Substitutions in an antibody Fv directed at a DUF4145 domain-containing protein

The target is a DUF4145 domain-containing protein from Mycobacteriales, with this sequence, which may represent a single domain: MNVSAPVFLHFAQQILDGSVQVEHSQTARAAAFLARQALEELVDERCAQIGPNLDRATMTSKLIILRVLGDEPDAEAAASAWHGLSHACHHHAYELAPTAEEVRHLCRQVAGLLG

The site is mostly helical and combines the N-terminal segment of this sequence with a stretch near its C-terminus. The starting Fv is: VH: QVQLQQSGAELMNPGASVKISCKSTGYTFTSYYMEWVKQRPGHGLEWMGEIHPKDGSTNHNEKFKGKAIFTADASSNTAYMELSSLTSEDSAVYYCARELSSDYYGLEYWGQGTLVTVSA VL: DVLMTQTPLSLPVSLGDQASISCRSSQTLLQSLLTTSLEWYLQKPGQSPKLLIYKDSNRASGVPDRVSGSGSGTDFTLKISRVEAEDLGVYYCFQRSLTYGTFGGGTKLEIK

Computed backbone of the complex, before any changes:
Amino acid sequence: MNVSAPVFLHFAQQILDGSVQVEHSQTARAAAFLARQALEELVDERCAQIGPNLDRATMTSKLIILRVLGDEPDAEAAASAWHGLSHACHHHAYELAPTAEEVRHLCRQVAGLLG
Amino acid sequence: QVQLQQSGAELMNPGASVKISCKSTGYTFTSYYMEWVKQRPGHGLEWMGEIHPKDGSTNHNEKFKGKAIFTADASSNTAYMELSSLTSEDSAVYYCARELSSDYYGLEYWGQGTLVTVSA
Amino acid sequence: DVLMTQTPLSLPVSLGDQASISCRSSQTLLQSLLTTSLEWYLQKPGQSPKLLIYKDSNRASGVPDRVSGSGSGTDFTLKISRVEAEDLGVYYCFQRSLTYGTFGGGTKLEIK
């Protein structure tokens, strides 16, 4: 079991529920960043189980490899979470900021890949 | 006002399948997980799993993988649970329930329950 | 995977008594990182469960002050300071994580 991903998700939840204090306007972004770190760890773990050395591959490339060579439902879930988390981390000032609700859902999607 | 209205009682033969509905009103259906809970006579409550209606993401209690399928129809604000290969152990009341809020967990809103009886 | 052990199974009381119900979780250290909420529910005969306590100690809407939750980690307690007739029924604890949930076996609060 990957021990880093549960730790990242734990801190993301603590930020979302207020147990770990950040500036209010940054709550969703900070939690999204931690959930994205968890997702990266989990995708790396799954790619390693398939066998190719992907140390230098982009996340997009890793997700394509998972879809083709791995479990397709897991790959679709990972891709969906990656898209949402990347948007939440990098939204522009003229875009709607992500909500805590959206990021909590993304955390549950990422957590679903633990098993 | 949040309300969850479930479909009516079902009397089923062993080996059949049944689909239970949970119609939602009073909130944005696609923003919250819908949870499913089983209660057999003489047994306690048992969490079965959940679905997020926005994208169909599901989580299952391992015990119910292969037994229960969750779906959701955003156009009718209705969540569904289908039980397959029914046996007497599937005779129970089944509840749908919605989470309290985005900040906190807790099943604040419950359907009235759907009794499924599988003839022995 | 997670087992919730709820005690006692039956709790006979007189009206006005204090009642106390315990739950213990078998969660591992890694599972504890994903745990989000410990909740308590009351179910009366013929009714759906009703949320009483969420996230360990927060009262749900309409729950009187005489009902309180406490505990952390793996050990949790629900207390009713002065039992009234509307408190009778079966109490369940529920440990929620990001992707799963586990109910305790229930405690029937009933008149002696």

Numbering is sequential along each chain, and binder residues are marked VH or VL. All structures and binding outcomes here are computed predictions, not measurements. Each candidate is made from the best design so far, the incumbent, and compared with it.

Candidate 1 combines VH H52W/Y105D with VL T36S. Beforehand, VH H52 rests on target H105, VH Y105 hydrogen-bonds to target Q13 and lies against R104, and VL T36 grazes target Q13. Together the substitutions are predicted to disfavor binding, and the starting design stays. The candidate has no reliable modelled placement, so its contacts cannot show which change is responsible.

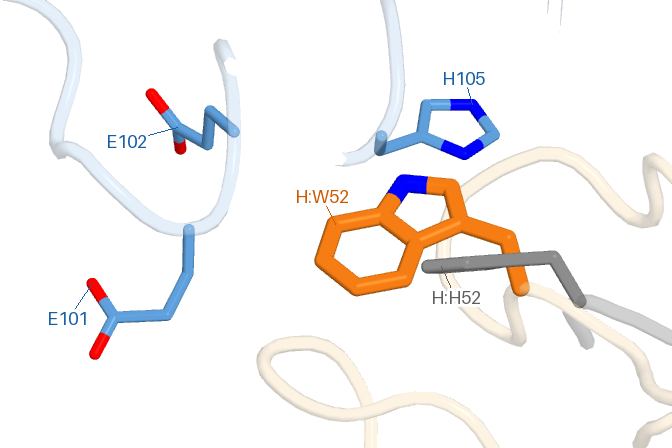
VH H52W is shown with the old side chain in gray, the new one in orange, and target E101, E102 and H105 in blue. The close-ups each come from a single predicted structure, whose polar contacts are dashed; a bond that most other predictions lack is treated as absent in the text.

Candidate 2 is VH H52Y/S102T/D103L. VH H52 contacts target H105, VH S102 hydrogen-bonds to target E101, and VH D103 skims target R104. The variant is probably the stronger binder in the model and becomes the incumbent. VH Y52 still meets target H105, and VH T102 loses the bond to target E101 but stays against it. VH L103 lightly reaches target L16, A100 and R104. Leucine may suit this partly nonpolar patch better than aspartate, although no substitution is tested alone here.

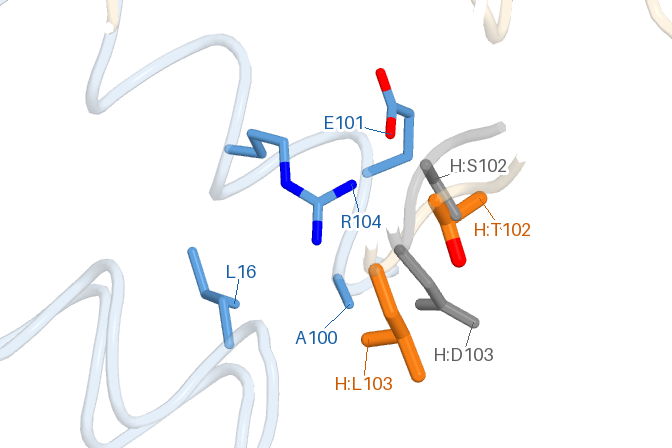
VH S102T/D103L is shown with target L16, A100, E101 and R104.

Candidate 3, VH Y105D, replaces a CDR-H3 ring lying against target R104. Set against the incumbent, its predicted binding is far inferior, and it is dropped. No dependable complex emerges. A short carboxylate probably cannot replace the ring's packing surface, even beside an arginine.

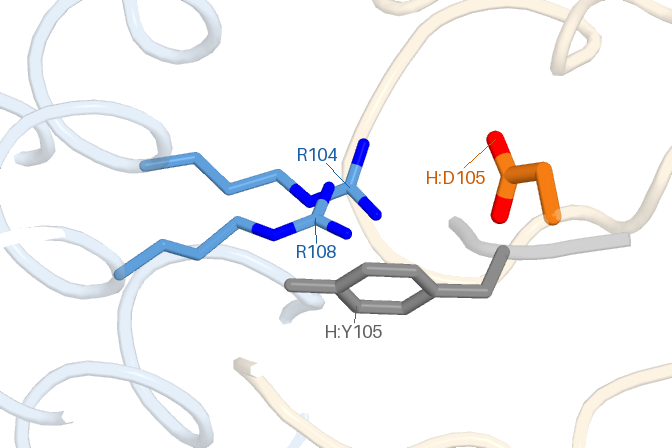
VH Y105D is shown with target R104 and R108.

Candidate 4, VL R96S, removes a CDR-L3 positive charge close to the likewise positive target R108. The complex is predicted to form far less readily, and VL R96 stays. The variant cannot be placed with confidence. Charge repulsion alone would suggest the opposite outcome, so the contacts do not explain it.

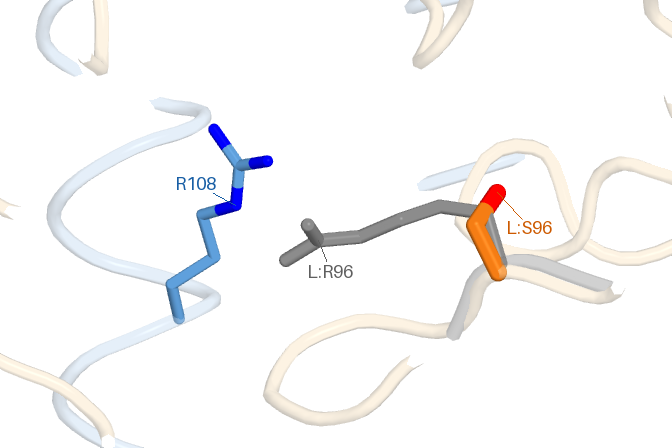
VL R96S is overlaid on the incumbent's pose beside target R108.

Candidate 5 joins VH E50Q/Y52D to VL T99H. VH E50 forms a salt bridge with target R108, VH Y52 leans on target H105, and VL T99 sits against target A111. The predicted grip is far looser than before, and the candidate is discarded. Its bound position is unresolved. Loss of either the bridging charge or the aromatic surface could contribute.

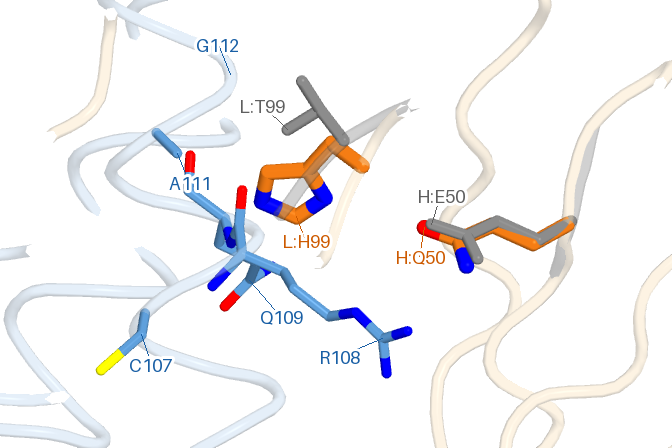
VL T99H and VH E50Q are overlaid on the incumbent's pose with target C107, R108, Q109, A111 and G112.

Candidate 6, VL T35I, alters a CDR-L1 residue that only brushes target Q13. It behaves as an improved binder in the prediction and is carried forward. VL I35 makes no persistent target contact, and VL L33 loses a backbone hydrogen bond to target Q13. These contacts do not account for the gain, which may involve loop shape.

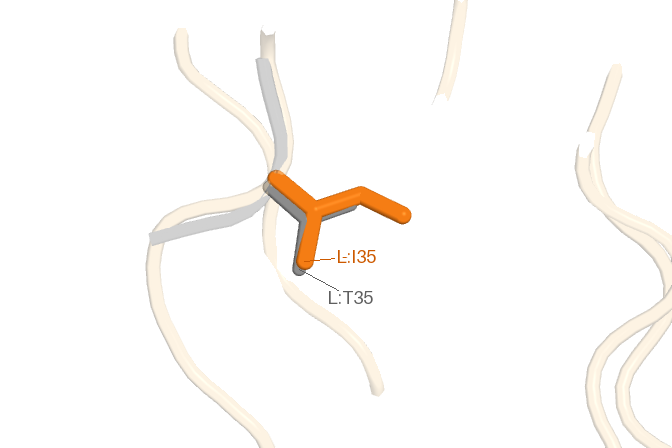
VL T35I is shown, with no target residue near enough to draw.

Candidate 7 is VH Y105M. In the current incumbent, the tyrosine hydrogen-bonds to target R104 and lies against both R104 and R108. The substitution is predicted to favor binding and is kept. VH M105 rests on target R108, VH T102 and L103 gain backbone hydrogen bonds to target R108 and R104 respectively, and VH D55 bonds to target Q109. Salt bridges from VH K54 to target E102 and from VH E99 to target R104 disappear, as does a backbone bond from VH S101 to target R104. Taken with the aspartate result, this suggests that the position needs nonpolar bulk, which flexible methionine may fit more easily than a ring.

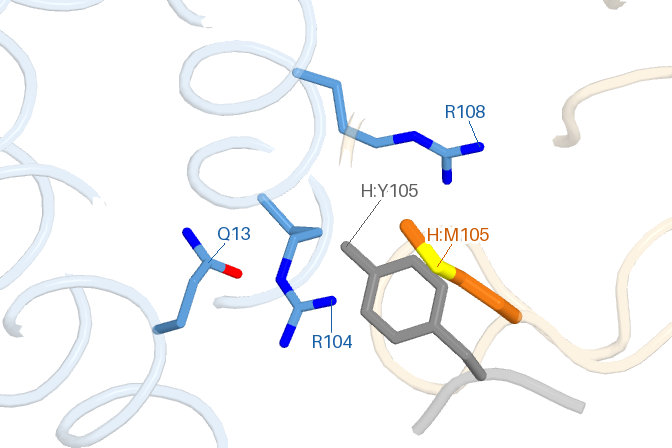
VH Y105M is shown with target Q13, R104 and R108.

Candidate 8 pairs VH Y104E with VL L34T. VH Y104 has no lasting target contact, whereas VL L34 nestles against target P6, L9 and L114. The variant is expected to be the stronger binder, and both substitutions are retained. VH E104 is also without steady contact, and VL T34 merely grazes target L114. VL L98 gains contact with target R104, while VH E35 loses a salt bridge to target R108. The contacts offer no clear explanation, and neither substitution can be credited alone.

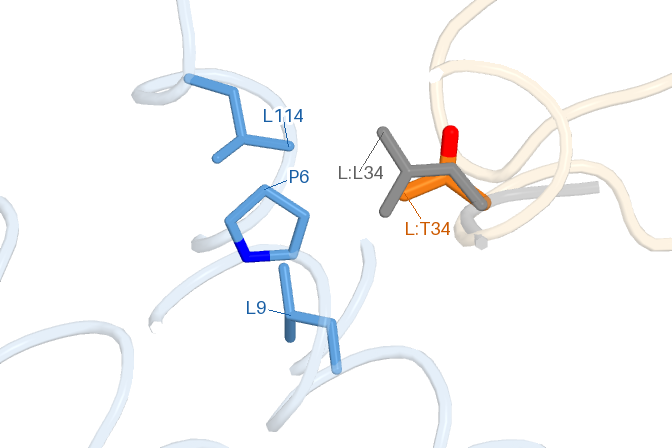
VL L34T is shown with target P6, L9 and L114.

Candidate 9 combines VH D55S with VL L98Y. VH D55 hydrogen-bonds to target H105 and Q109, and VL L98 sits among target Q13, R104, R108 and A111, with a backbone bond to R108. Computed binding is far inferior, and the incumbent stands. VH S55 scarcely reaches target H105. VL Y98 hydrogen-bonds to target Q13 and keeps much of the packing, but lacks the backbone bond. VH Y33 also loses its packing against target H105. The new bond apparently does not repay these losses.

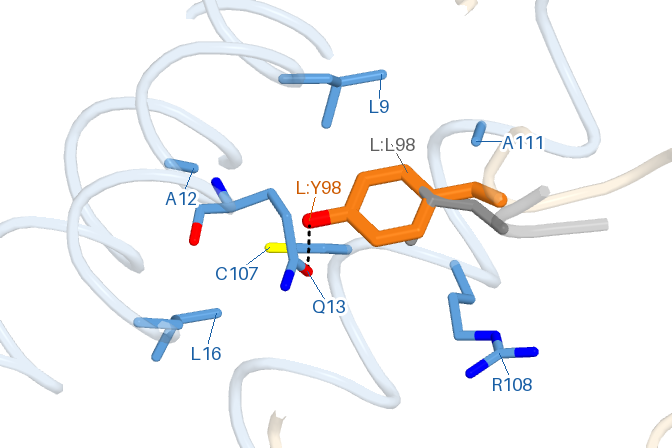
VL L98Y is shown with target L9, A12, Q13, L16, C107, R108 and A111.

Candidate 10, VH E50T with VL R96K, changes both a salt-bridge partner of target R108 and its like-charged neighbor. The modelled complex forms far less readily, and neither substitution is kept. VH T50 hardly reaches target R108, VL K96 leaves a positive charge beside it, and VH D55 loses its bond to target Q109. Removing the acid while retaining a base plausibly upsets the local charge balance.

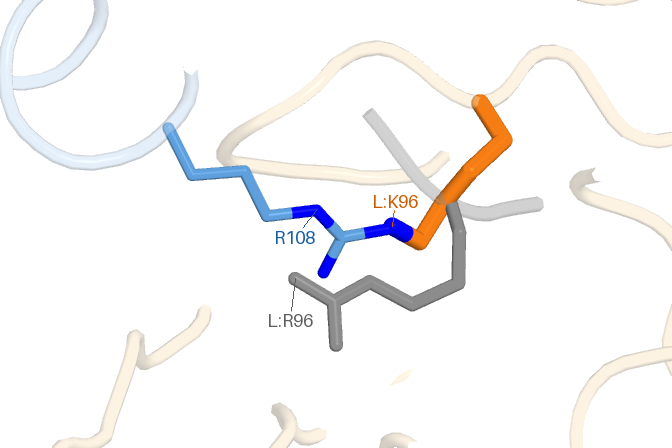
VL R96K is shown with target R108.

Candidate 11 carries VH D55S/L103D and VL T99I. VH D55 bonds to target H105 and Q109, VH L103 now lies against target L16 and R104, and VL T99 contacts target A111. The expected grip is far looser, and the candidate is set aside. No trustworthy arrangement is obtained. The result fits a preference for VH D55 and L103 without isolating either.

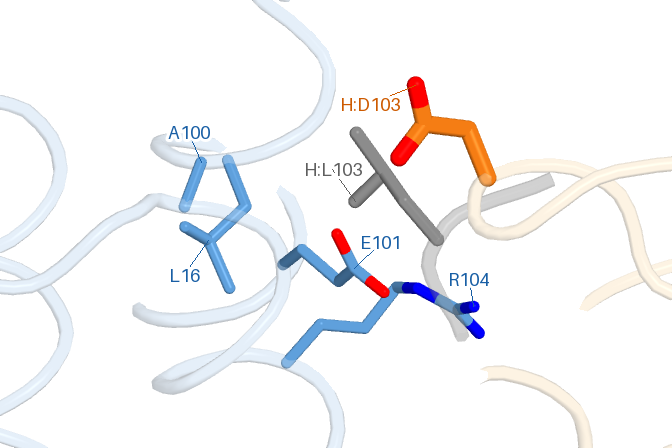
VH L103D is shown with target L16, A100, E101 and R104.

Candidate 12 carries VH E50R/Y52M and VL L33I. VH E50 pairs with target R108, VH Y52 meets target H105, and VL L33 covers target P6, V7 and H10. The variant is predicted to be a severely compromised binder and is not adopted. Its placement is uncertain. An arginine facing target R108 is a likely liability, although the other substitutions may contribute.

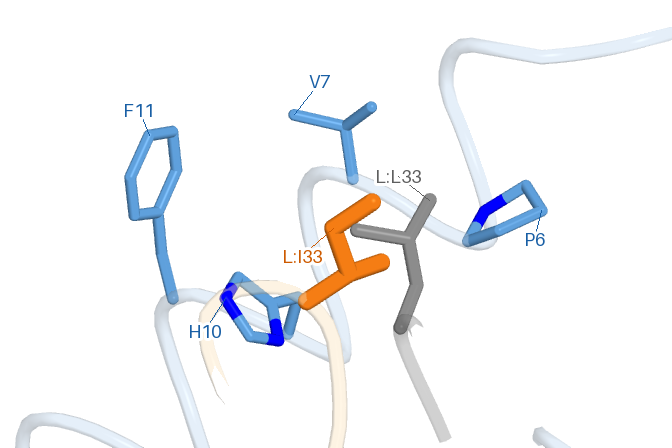
VL L33I is overlaid on the incumbent's pose with target P6, V7, H10 and F11.

Candidate 13 is VH Y33E/E50Q. VH Y33, in CDR-H1, hydrogen-bonds to target H105 and lies against it and R108, the target residue that VH E50 bridges. The pair is predicted to disfavor binding strongly, leaving the incumbent unchanged. The model settles on no clear binding mode. A new acid at VH 33 seemingly cannot make up for losing both the ring and the original carboxylate.

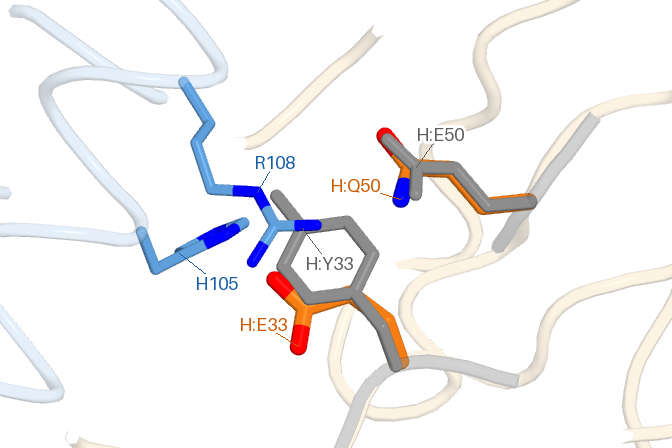
VH Y33E/E50Q is overlaid on the incumbent's pose with target H105 and R108.

Candidate 14, VH T102S, restores a starting residue. The threonine hydrogen-bonds to the backbone of target E101, rests on R104 and makes a backbone bond to R108. The variant is predicted to be by far the weaker binder, so threonine stays. VH S102 instead touches and hydrogen-bonds to target E101, and its backbone bond moves to R104. VH E35 regains its bridge to target R108, while VL L98 loses contact with target R104. Both side chains carry a hydroxyl, so threonine's methyl group probably helps position CDR-H3 along the helix.

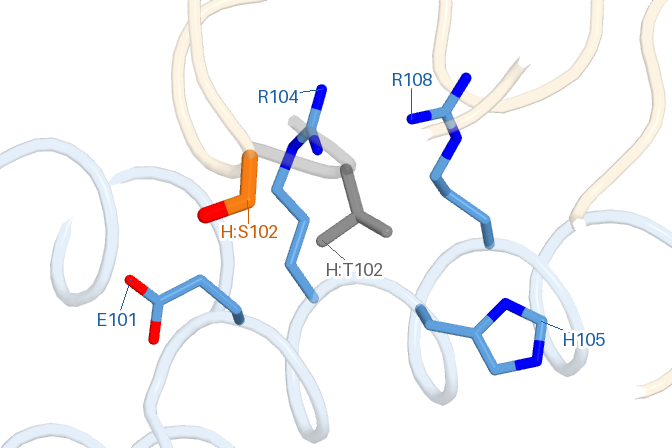
VH T102S is shown with target E101, R104, H105 and R108.

Candidate 15 pairs VH K54R with VL R96Y. VH K54 brushes target E102, and VL R96 lies near target R108. Predicted binding is far inferior, and the incumbent is retained. There is no reliable pose to interpret, but the result agrees with those of the other candidates that replace VL R96.

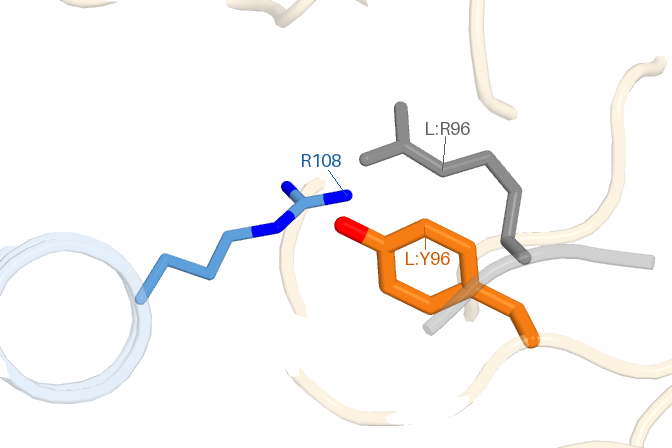
VL R96Y is shown with target R108.

The best design overall is candidate 8, which carries VH H52Y/S102T/D103L/Y104E/Y105M and VL L34T/T35I. It has a confidently modelled interface and is predicted to bind far better than the starting Fv. Its sequence is: VH: QVQLQQSGAELMNPGASVKISCKSTGYTFTSYYMEWVKQRPGHGLEWMGEIYPKDGSTNHNEKFKGKAIFTADASSNTAYMELSSLTSEDSAVYYCARELSTLEMGLEYWGQGTLVTVSA VL: DVLMTQTPLSLPVSLGDQASISCRSSQTLLQSLTITSLEWYLQKPGQSPKLLIYKDSNRASGVPDRVSGSGSGTDFTLKISRVEAEDLGVYYCFQRSLTYGTFGGGTKLEIK

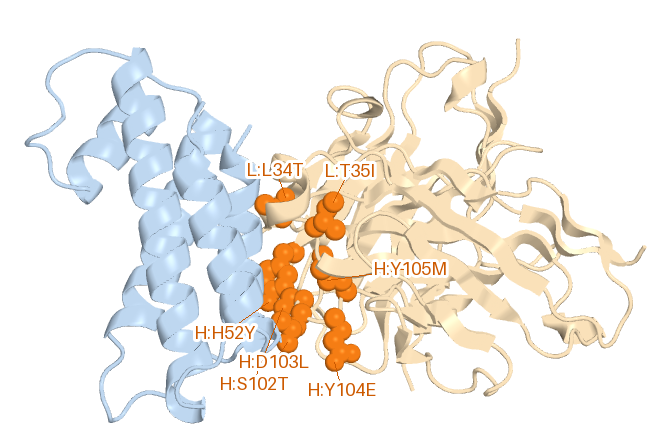
The whole final complex is shown with the target in pale blue, the binder in pale orange, and side chains that differ from the start as orange spheres.

The predictions favor a binder organized around target R108, with the acids VH E50 and E99 pairing with its charge and VH Y33, VH M105 and VL L98 lying against it. In CDR-H3, single substitutions support threonine over serine at VH 102, and methionine over tyrosine at VH 105, where aspartate does poorly. Combined substitutions suggest, less directly, leucine at VH 103 near target L16, and tyrosines at VH 33 and 52 with aspartate at VH 55 around target H105. The nonpolar VL L30 and L33 cover the target's N-terminal segment, VL T99 meets target A111, and isoleucine is favored at VL 35 without steady contact. The predictions argue against combinations that remove the charge of VH E50 or the hydrogen bonds of VH D55. They also argue against replacing VL R96, however unfavorable its charge looks beside target R108.